A helical minibinder against the Aquifex aeolicus ATP synthase epsilon chain

The binder covers a largely hydrophobic stretch of beta strands and adjoining loops on the ATP synthase epsilon chain of Aquifex aeolicus. Every structure and every change in binding described here is computed, not measured.

Target sequence: MIQVEIVSPQGMVYSGEVESVNVPTVEGEVGILENHMYLMTLLKPGLVYFNGDDKNGIAVTYGVLDVTPQKVLILAEEAYEVGKLPPASKLKEEFEEAVKKMATAQTMEELKEWEKEAEKARTLLELVEKYR

Starting binder: SNETPDERRERLLSELKILLGVVQTKIAFLAIAAPQPLPVFRELFGRAKEVLASIQARIAEVGETPEHKTTIEAIRANLKILERNLDEAERAAQ

The predicted pose of the binder on its target:
């Protein structure tokens, strides 16, 4: 069993012991099992799921994966149980606005910020539609 | 290993960029979250300091070449900002 904690700025979202956890990262999806090594990297928007059950889990946005021998710590800017995701209509609006803002971005920094928002909204929308 | 000096340097720079992103995200998180009494938030200040120290060590390992001088200078400037922001978040959490 491995200890997993998922934390947002508002508090603890998940704390438990599981056989495995899968985490969406900038380096791809990472599966973490008992006897895990140290690992530190950045999250991408996606589903954190446990014990191979990709039908349930915690949707996360951007953040940090920090793995130690004691626990798997996930720091997420936003985290949602899949049943508590924002409505699909709101996520559609956020995606469409982000794409529009990308098309009119005047700096590379602005473009990258809206790309980040578009990826977040698209990913959460896909999860809402998959698990409604 | 079979890695050329240029390949090694590019790998180390890529690792540095990820670590900078990690510590920046941890500090932004702590600036918002740390007033809460959760033990995990207090632990995160120490972990953030460890990541900053690791970045310093990896800058030294990369070495300086003309090709990477601007990138290294930008990383050092970012580190100064991140150290200041971490200190500010820690003071605000007290």
């Amino acid at each position: 069993m491995i200890q997993v904690e998922i934390v947002s700025p508002q508090g603890m979202v998940y704390s438990g012991e599981v056989e495995s956890v899968n985490v969406p990262t900038v380096e791809g999806e990472v599966g973490i099992l008992e006897n895990h090594m140290y690992l530190m990297t950045l999250l991408k928007p996606g589903l954190v799921y446990f014990n191979g059950d990709d039908k349930n889990g915690i949707a996360v946005t951007y953040g940090v994966l920090d793995v130690t021998p004691q626990k798997v710590l996930i720091l997420a800017e936003e985290a949602y149980e899949v049943g508590k995701l924002p409505p699909a209509s709101k996520l559609k609006e956020e995606f469409e606005e982000a794409v529009k803002k990308m098309a009119t971005a005047q700096t590379m920094e602005e473009l990258k910020e809206w790309e980040k928002e578009a990826e977040k909204a698209r990913t959460l929308l896909e999860l809402v539609e998959k698990y409604r | 290993s079979n890695e050329t000096p240029d390949e090694r340097r590019e790998r180390l720079l890529s690792e540095l960029k990820i670590l900078l992103g990690v510590v920046q995200t941890k500090i932004a998180f702590l600036a918002i979250a740390a007033p809460q009494p959760l033990p995990v938030f207090r632990e995160l200040f120490g972990r953030a300091k460890e990541v900053l120290a690791s970045i310093q060590a990896r800058i030294a390992e990369v070495g300086e070449t003309p090709e990477h001088k601007t990138t290294i200078e930008a990383i050092r400037a970012n580190l100064k900002i991140l150290e200041r922001n971490l200190d500010e978040a820690e003071r605000a959490a007290q």

In the starting design, helix 1 lays Ile18, Val22, Thr25, Lys26, Phe29 and Ile32 along a track running from target Thr41 and Leu42, past Val64 and Leu75, to the Pro9 loop. Helix 2 lies alongside it, covering target Val7, Leu73 and Met40 and forming salt bridges with target Asp66 and Lys71. All mutations are in the binder, and each mutant is built on the running best.

1. F29Y has a predicted consequence for complex formation: a large loss. Phe29, in helix 1, rests against target Val7, Ser8, Pro9 and Leu75, whereas the tyrosine mutant cannot be placed reliably on the target. The added hydroxyl probably finds neither room nor a hydrogen-bond partner in this mostly nonpolar site. Phe29 stays.

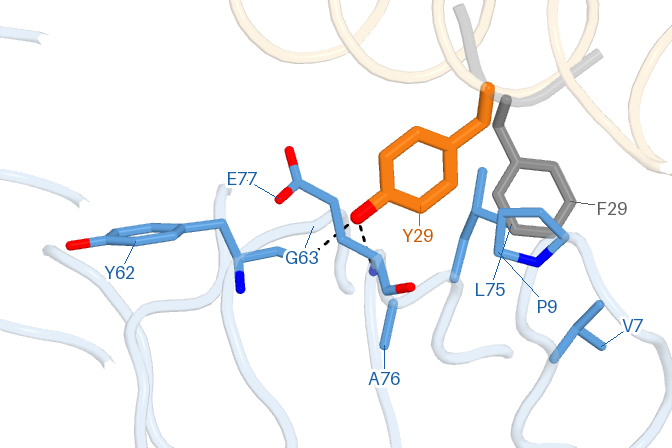
F29Y, with the old side chain in gray, the new one in orange and target residues, including Val7, Pro9 and Leu75, in blue. Dashes in these pictures mark polar contacts in a single prediction; some don't hold up in repeat predictions, and the text doesn't count them.

2. In silico, the L44M mutant's affinity is on par with the running best. Leu44, in helix 2, touches target Leu75, and methionine reaches Val7 and Leu73 as well. Its wider reach may be offset by the cost of ordering a more flexible chain. Leucine is retained.

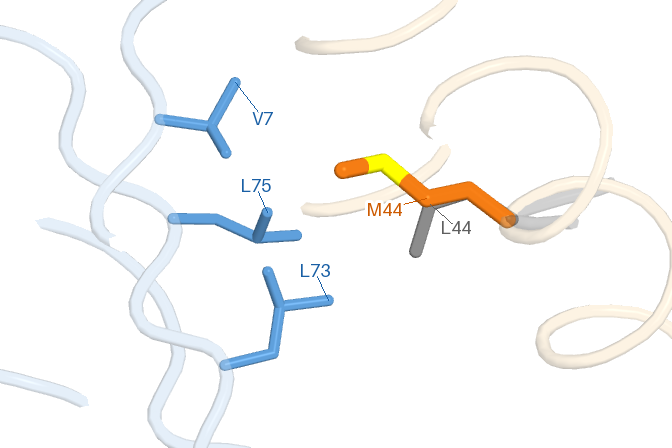
L44M beside target Val7, Leu73 and Leu75.

3. For Q36R/V51K, predicted affinity falls sharply. In helix 2, Gln36 hydrogen-bonds to the backbone of target Pro9 and Val51 leans on target Met40. The mutant has no trustworthy binding mode and is dropped. A charge against Met40 is a plausible cause, but neither mutation is tested alone.

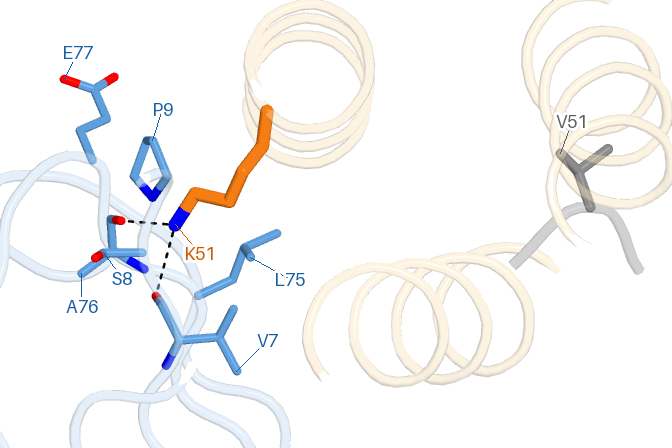
V51K, with the old binder laid onto the new pose and target Val7, Pro9, Leu75 and Glu77 drawn.

4. Q36Y makes no appreciable difference to modelled complex formation. Glutamine's hydrogen bond to the target Pro9 backbone gives way to a ring lying against target Val7, Ser8, Pro9, Leu75 and Ala76. The binder also docks differently, so this appears to exchange one arrangement for a comparable one. Gln36 stays.

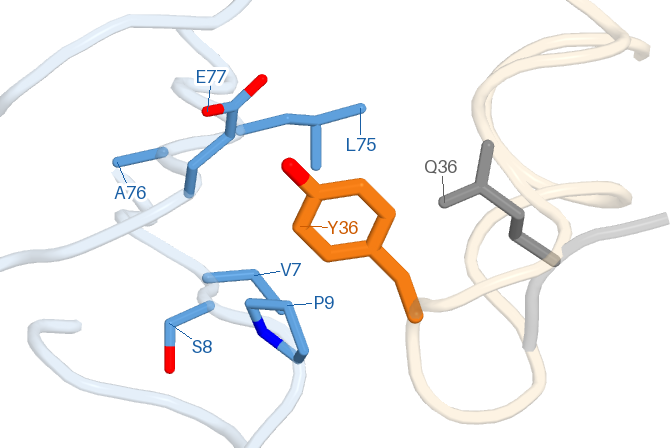
Q36Y near target Val7, Pro9 and Leu75, with the old binder superposed on the new pose.

5. The computed affinity of E43Y roughly matches the running best. Glu43, in helix 2, forms a salt bridge with target Lys71, while tyrosine lies against that lysine and target Leu73. Packing seems to make up for the lost charge pair, and the mutation is not kept.

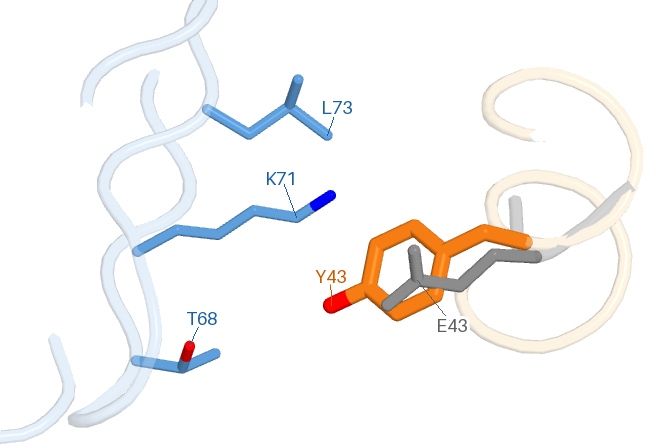
E43Y with target Thr68, Lys71 and Leu73.

6. For K26I, predicted affinity rises greatly. Lys26, in helix 1, lies across target Val64 and Leu75 and pairs with Asp66. Isoleucine gives up the salt bridge and only grazes the two hydrophobic residues, so contacts alone do not explain the gain. Possibly, stripping water from a lysine here costs more than its salt bridge repays. This mutant becomes the running best.

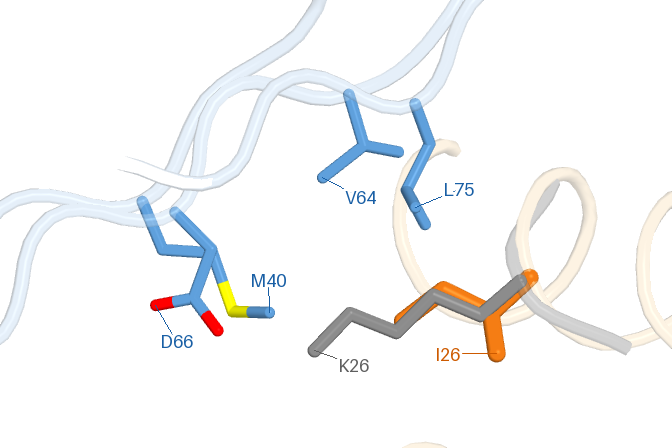
K26I among target Met40, Val64, Asp66 and Leu75.

7. A34R/Q36K leaves predicted complex formation about where it is. Ala34, in the loop after helix 1, has no lasting contact, while Arg34 makes a backbone-to-backbone hydrogen bond with target Pro9. Lys36 loses glutamine's bond to that proline, and binder Leu38 and Phe41 leave target Gly11 and Val7, respectively. These changes may cancel, and the pair is set aside.

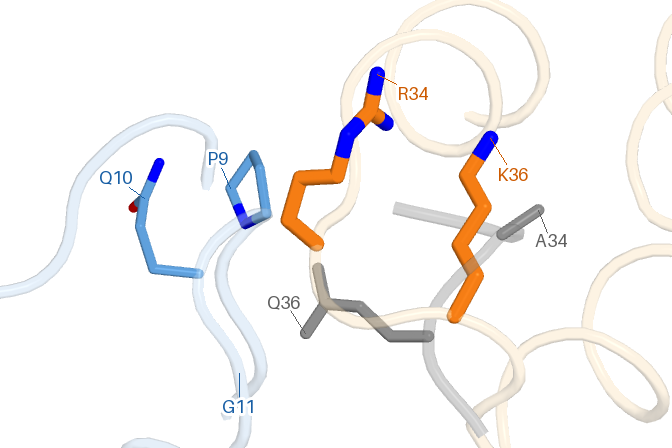
A34R/Q36K beside target Pro9, Gln10 and Gly11.

8. In silico, A34R alone lowers affinity relative to the running best. Neither alanine nor arginine steadily touches the target, so there is no direct explanation. Contacts elsewhere reshuffle, with binder Arg47 replacing Val51 on target Met40, for example. Comparison with the previous mutant suggests that Q36K offsets the arginine's cost. Ala34 stays.

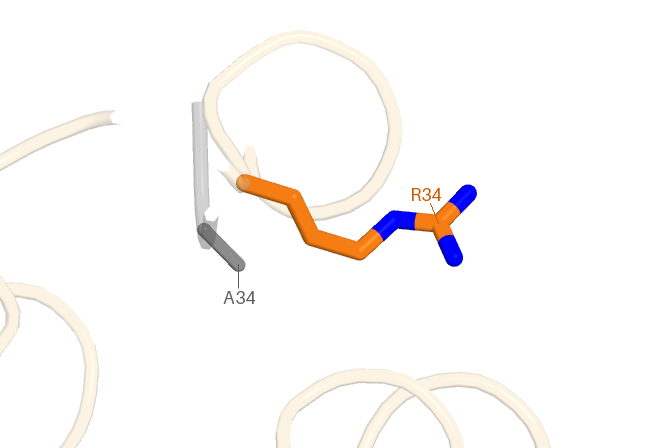
A34R, with no target residue near enough to be drawn.

9. For G21E/V22I, predicted affinity rises slightly. In helix 1, Gly21 only brushes target Leu42, whereas glutamate settles against it. Ile22 keeps valine's partners, target Met40, Thr41, Leu42 and Val64. Binder Leu44 gains target Leu73, while binder Ile18 loses target Glu27 and Thr41. Fuller packing or a steadier helix without glycine could contribute, but the two mutations cannot be separated. Both are carried forward.

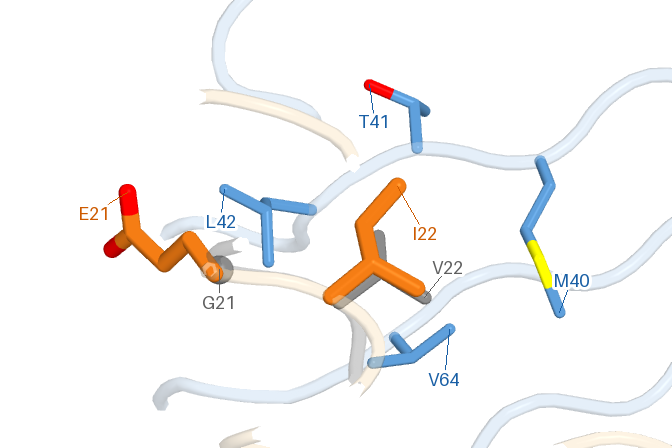
G21E/V22I with target Met40, Thr41, Leu42 and Val64.

10. P37M brings a large gain in modelled complex formation. Pro37, early in helix 2, makes no stable contact, but methionine reaches target Val7, Pro9, Gln10 and Gly11. The binder shifts, its Phe29 trading target Val7 and Ser8 for Gly63 and its Gln36 releasing the Pro9 backbone. The benefit could come from the new packing or from lifting proline's constraint on the backbone. This is the new running best.

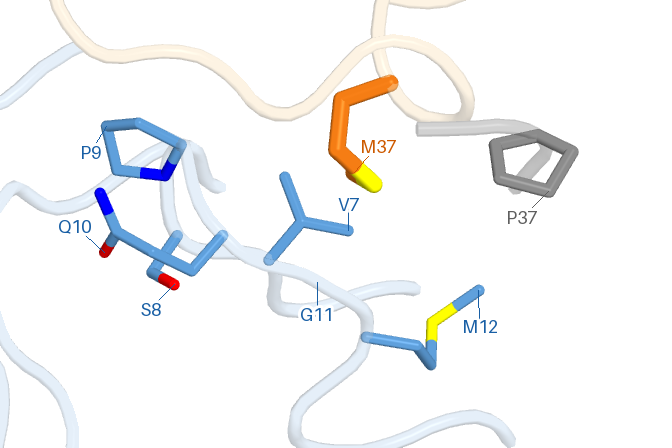
P37M beside target Val7 through Met12, with the old binder laid onto the new pose.

11. The computed affinity of V51W is on par with the running best. Val51 touches only target Met40, and tryptophan extends over Tyr38 and Leu39 too. Covering more of this edge apparently adds little, so valine remains.

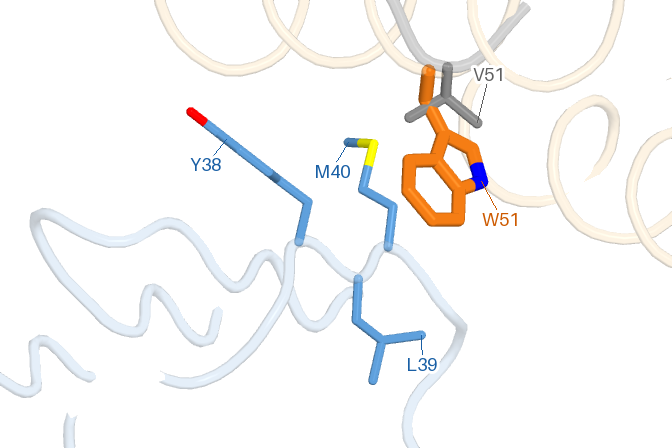
V51W with target Tyr38, Leu39 and Met40.

12. For I18V/I22H, predicted affinity stays level. Binder position 18 keeps target Leu42 and exchanges Glu27 for Thr41. His22 retains target Met40 and Val64 but lets go of Thr41 and Leu42. Val18 may cover what the histidine leaves, although the pair cannot establish this. Neither mutation is kept.

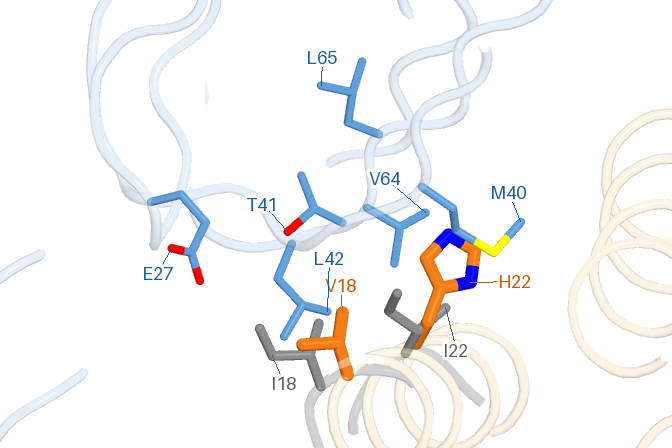
I18V/I22H near target Glu27, Met40, Thr41, Leu42 and Val64.

13. A48L has no clear consequence for predicted complex formation. Ala48, in helix 2, scarcely reaches target Met40, and leucine closes the gap. Binder Ile26 also settles on target Val64, but binder Ile18 loses target Glu27 and Leu42, and binder Met37 loses target Gln10. Packing seems merely redistributed, and alanine stays.

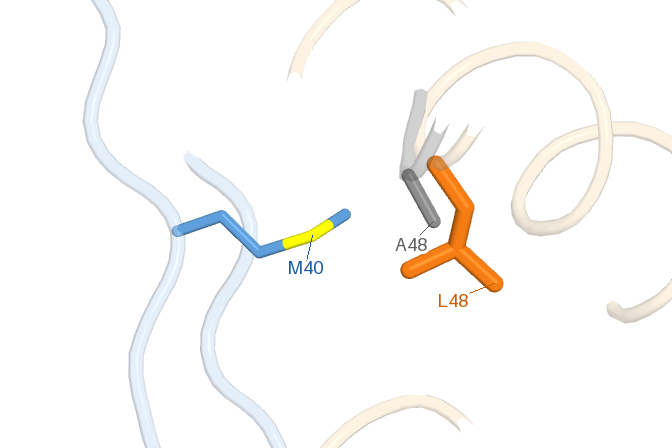
A48L next to target Met40.

14. In silico, A34D/R76Q binds about as well as the running best. By now Ala34 touches target Gln10 and shares a backbone hydrogen bond with target Pro9. Aspartate preserves both, as might be expected where the main chain makes the bond. Binder position 76, in helix 3, has no steady contact with either side chain. The pair is not adopted.

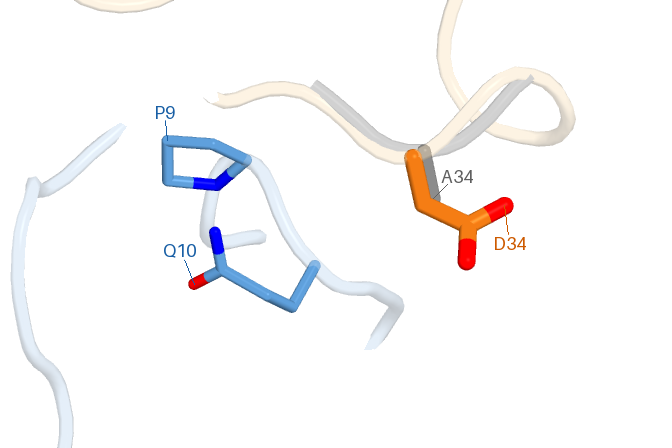
A34D beside target Pro9 and Gln10.

15. For M37N, predicted affinity holds level. Asparagine replaces most of methionine's packing with hydrogen bonds to the backbone of target Ser8 and Pro9, and still touches Gly11. The earlier gain therefore seems to reflect losing proline or engaging this loop by either means, more than hydrophobicity itself. Met37 is retained.

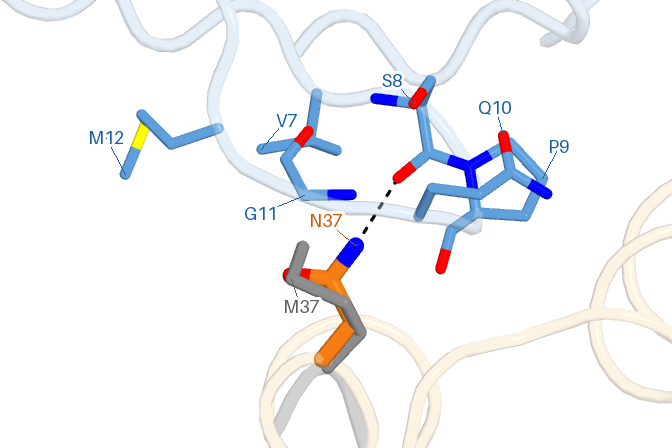
M37N beside target Val7 through Met12.

16. R47W makes essentially no difference to computed complex formation. Arg47, in helix 2, lies against target Tyr38, Met40 and Thr68 and forms a salt bridge with Asp66. Tryptophan instead rests on target Asp66, Thr68 and Pro69, and binder Glu43 is no longer close to the like-charged Asp66. New packing and reduced repulsion may balance the lost bridge. Arg47 stays.

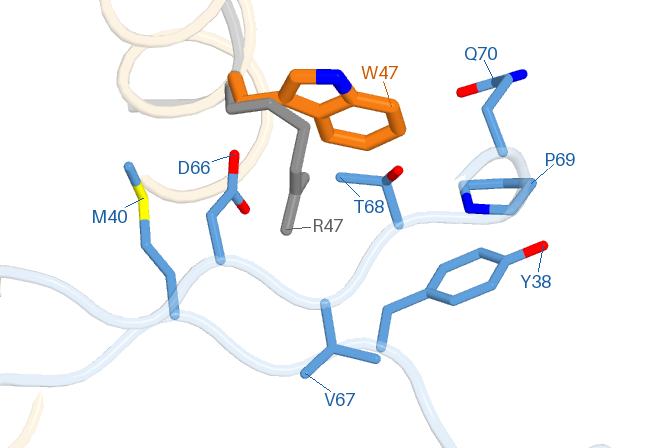
R47W with target Tyr38, Met40, Asp66, Thr68 and Pro69.

The best design overall is mutant 10, which carries G21E/V22I/K26I/P37M. It has a confidently modelled interface and is predicted to bind far better than the starting design.

Final binder: SNETPDERRERLLSELKILLEIVQTIIAFLAIAAPQMLPVFRELFGRAKEVLASIQARIAEVGETPEHKTTIEAIRANLKILERNLDEAERAAQ

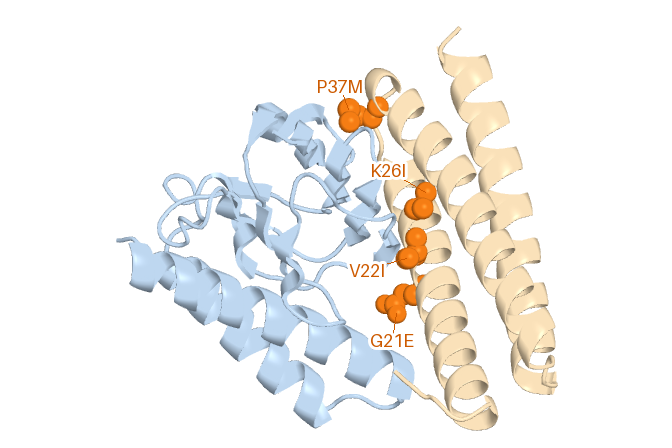
The final complex, with the target in pale blue, the binder in pale orange and side chains that differ from the start as orange spheres.

The predictions favor a mostly nonpolar face across the target's strands. On helix 1, Ile22 and Thr25 cover the region of target Met40, Leu42 and Val64, and Phe29 sits against target Pro9 and Leu75. On helix 2, Val40, Phe41 and Leu44 cover target Leu73 and Leu75. Binder position 26 does much better with isoleucine than with lysine, even at the price of a salt bridge, and Glu21 with Ile22 adds a little as a pair.

At the target's Pro9 loop, the predictions favor a residue at binder position 37 that can engage the loop, with methionine's packing and asparagine's hydrogen bonds serving about equally. The salt bridges from binder positions 43 and 47 can each be traded for aromatic packing, while longer or bulkier side chains at 44, 48 and 51 bring no predicted benefit. The binder residues to avoid are tyrosine at 29, lysine at 26, proline at 37, arginine introduced alone at 34, and the combination of Arg36 with Lys51.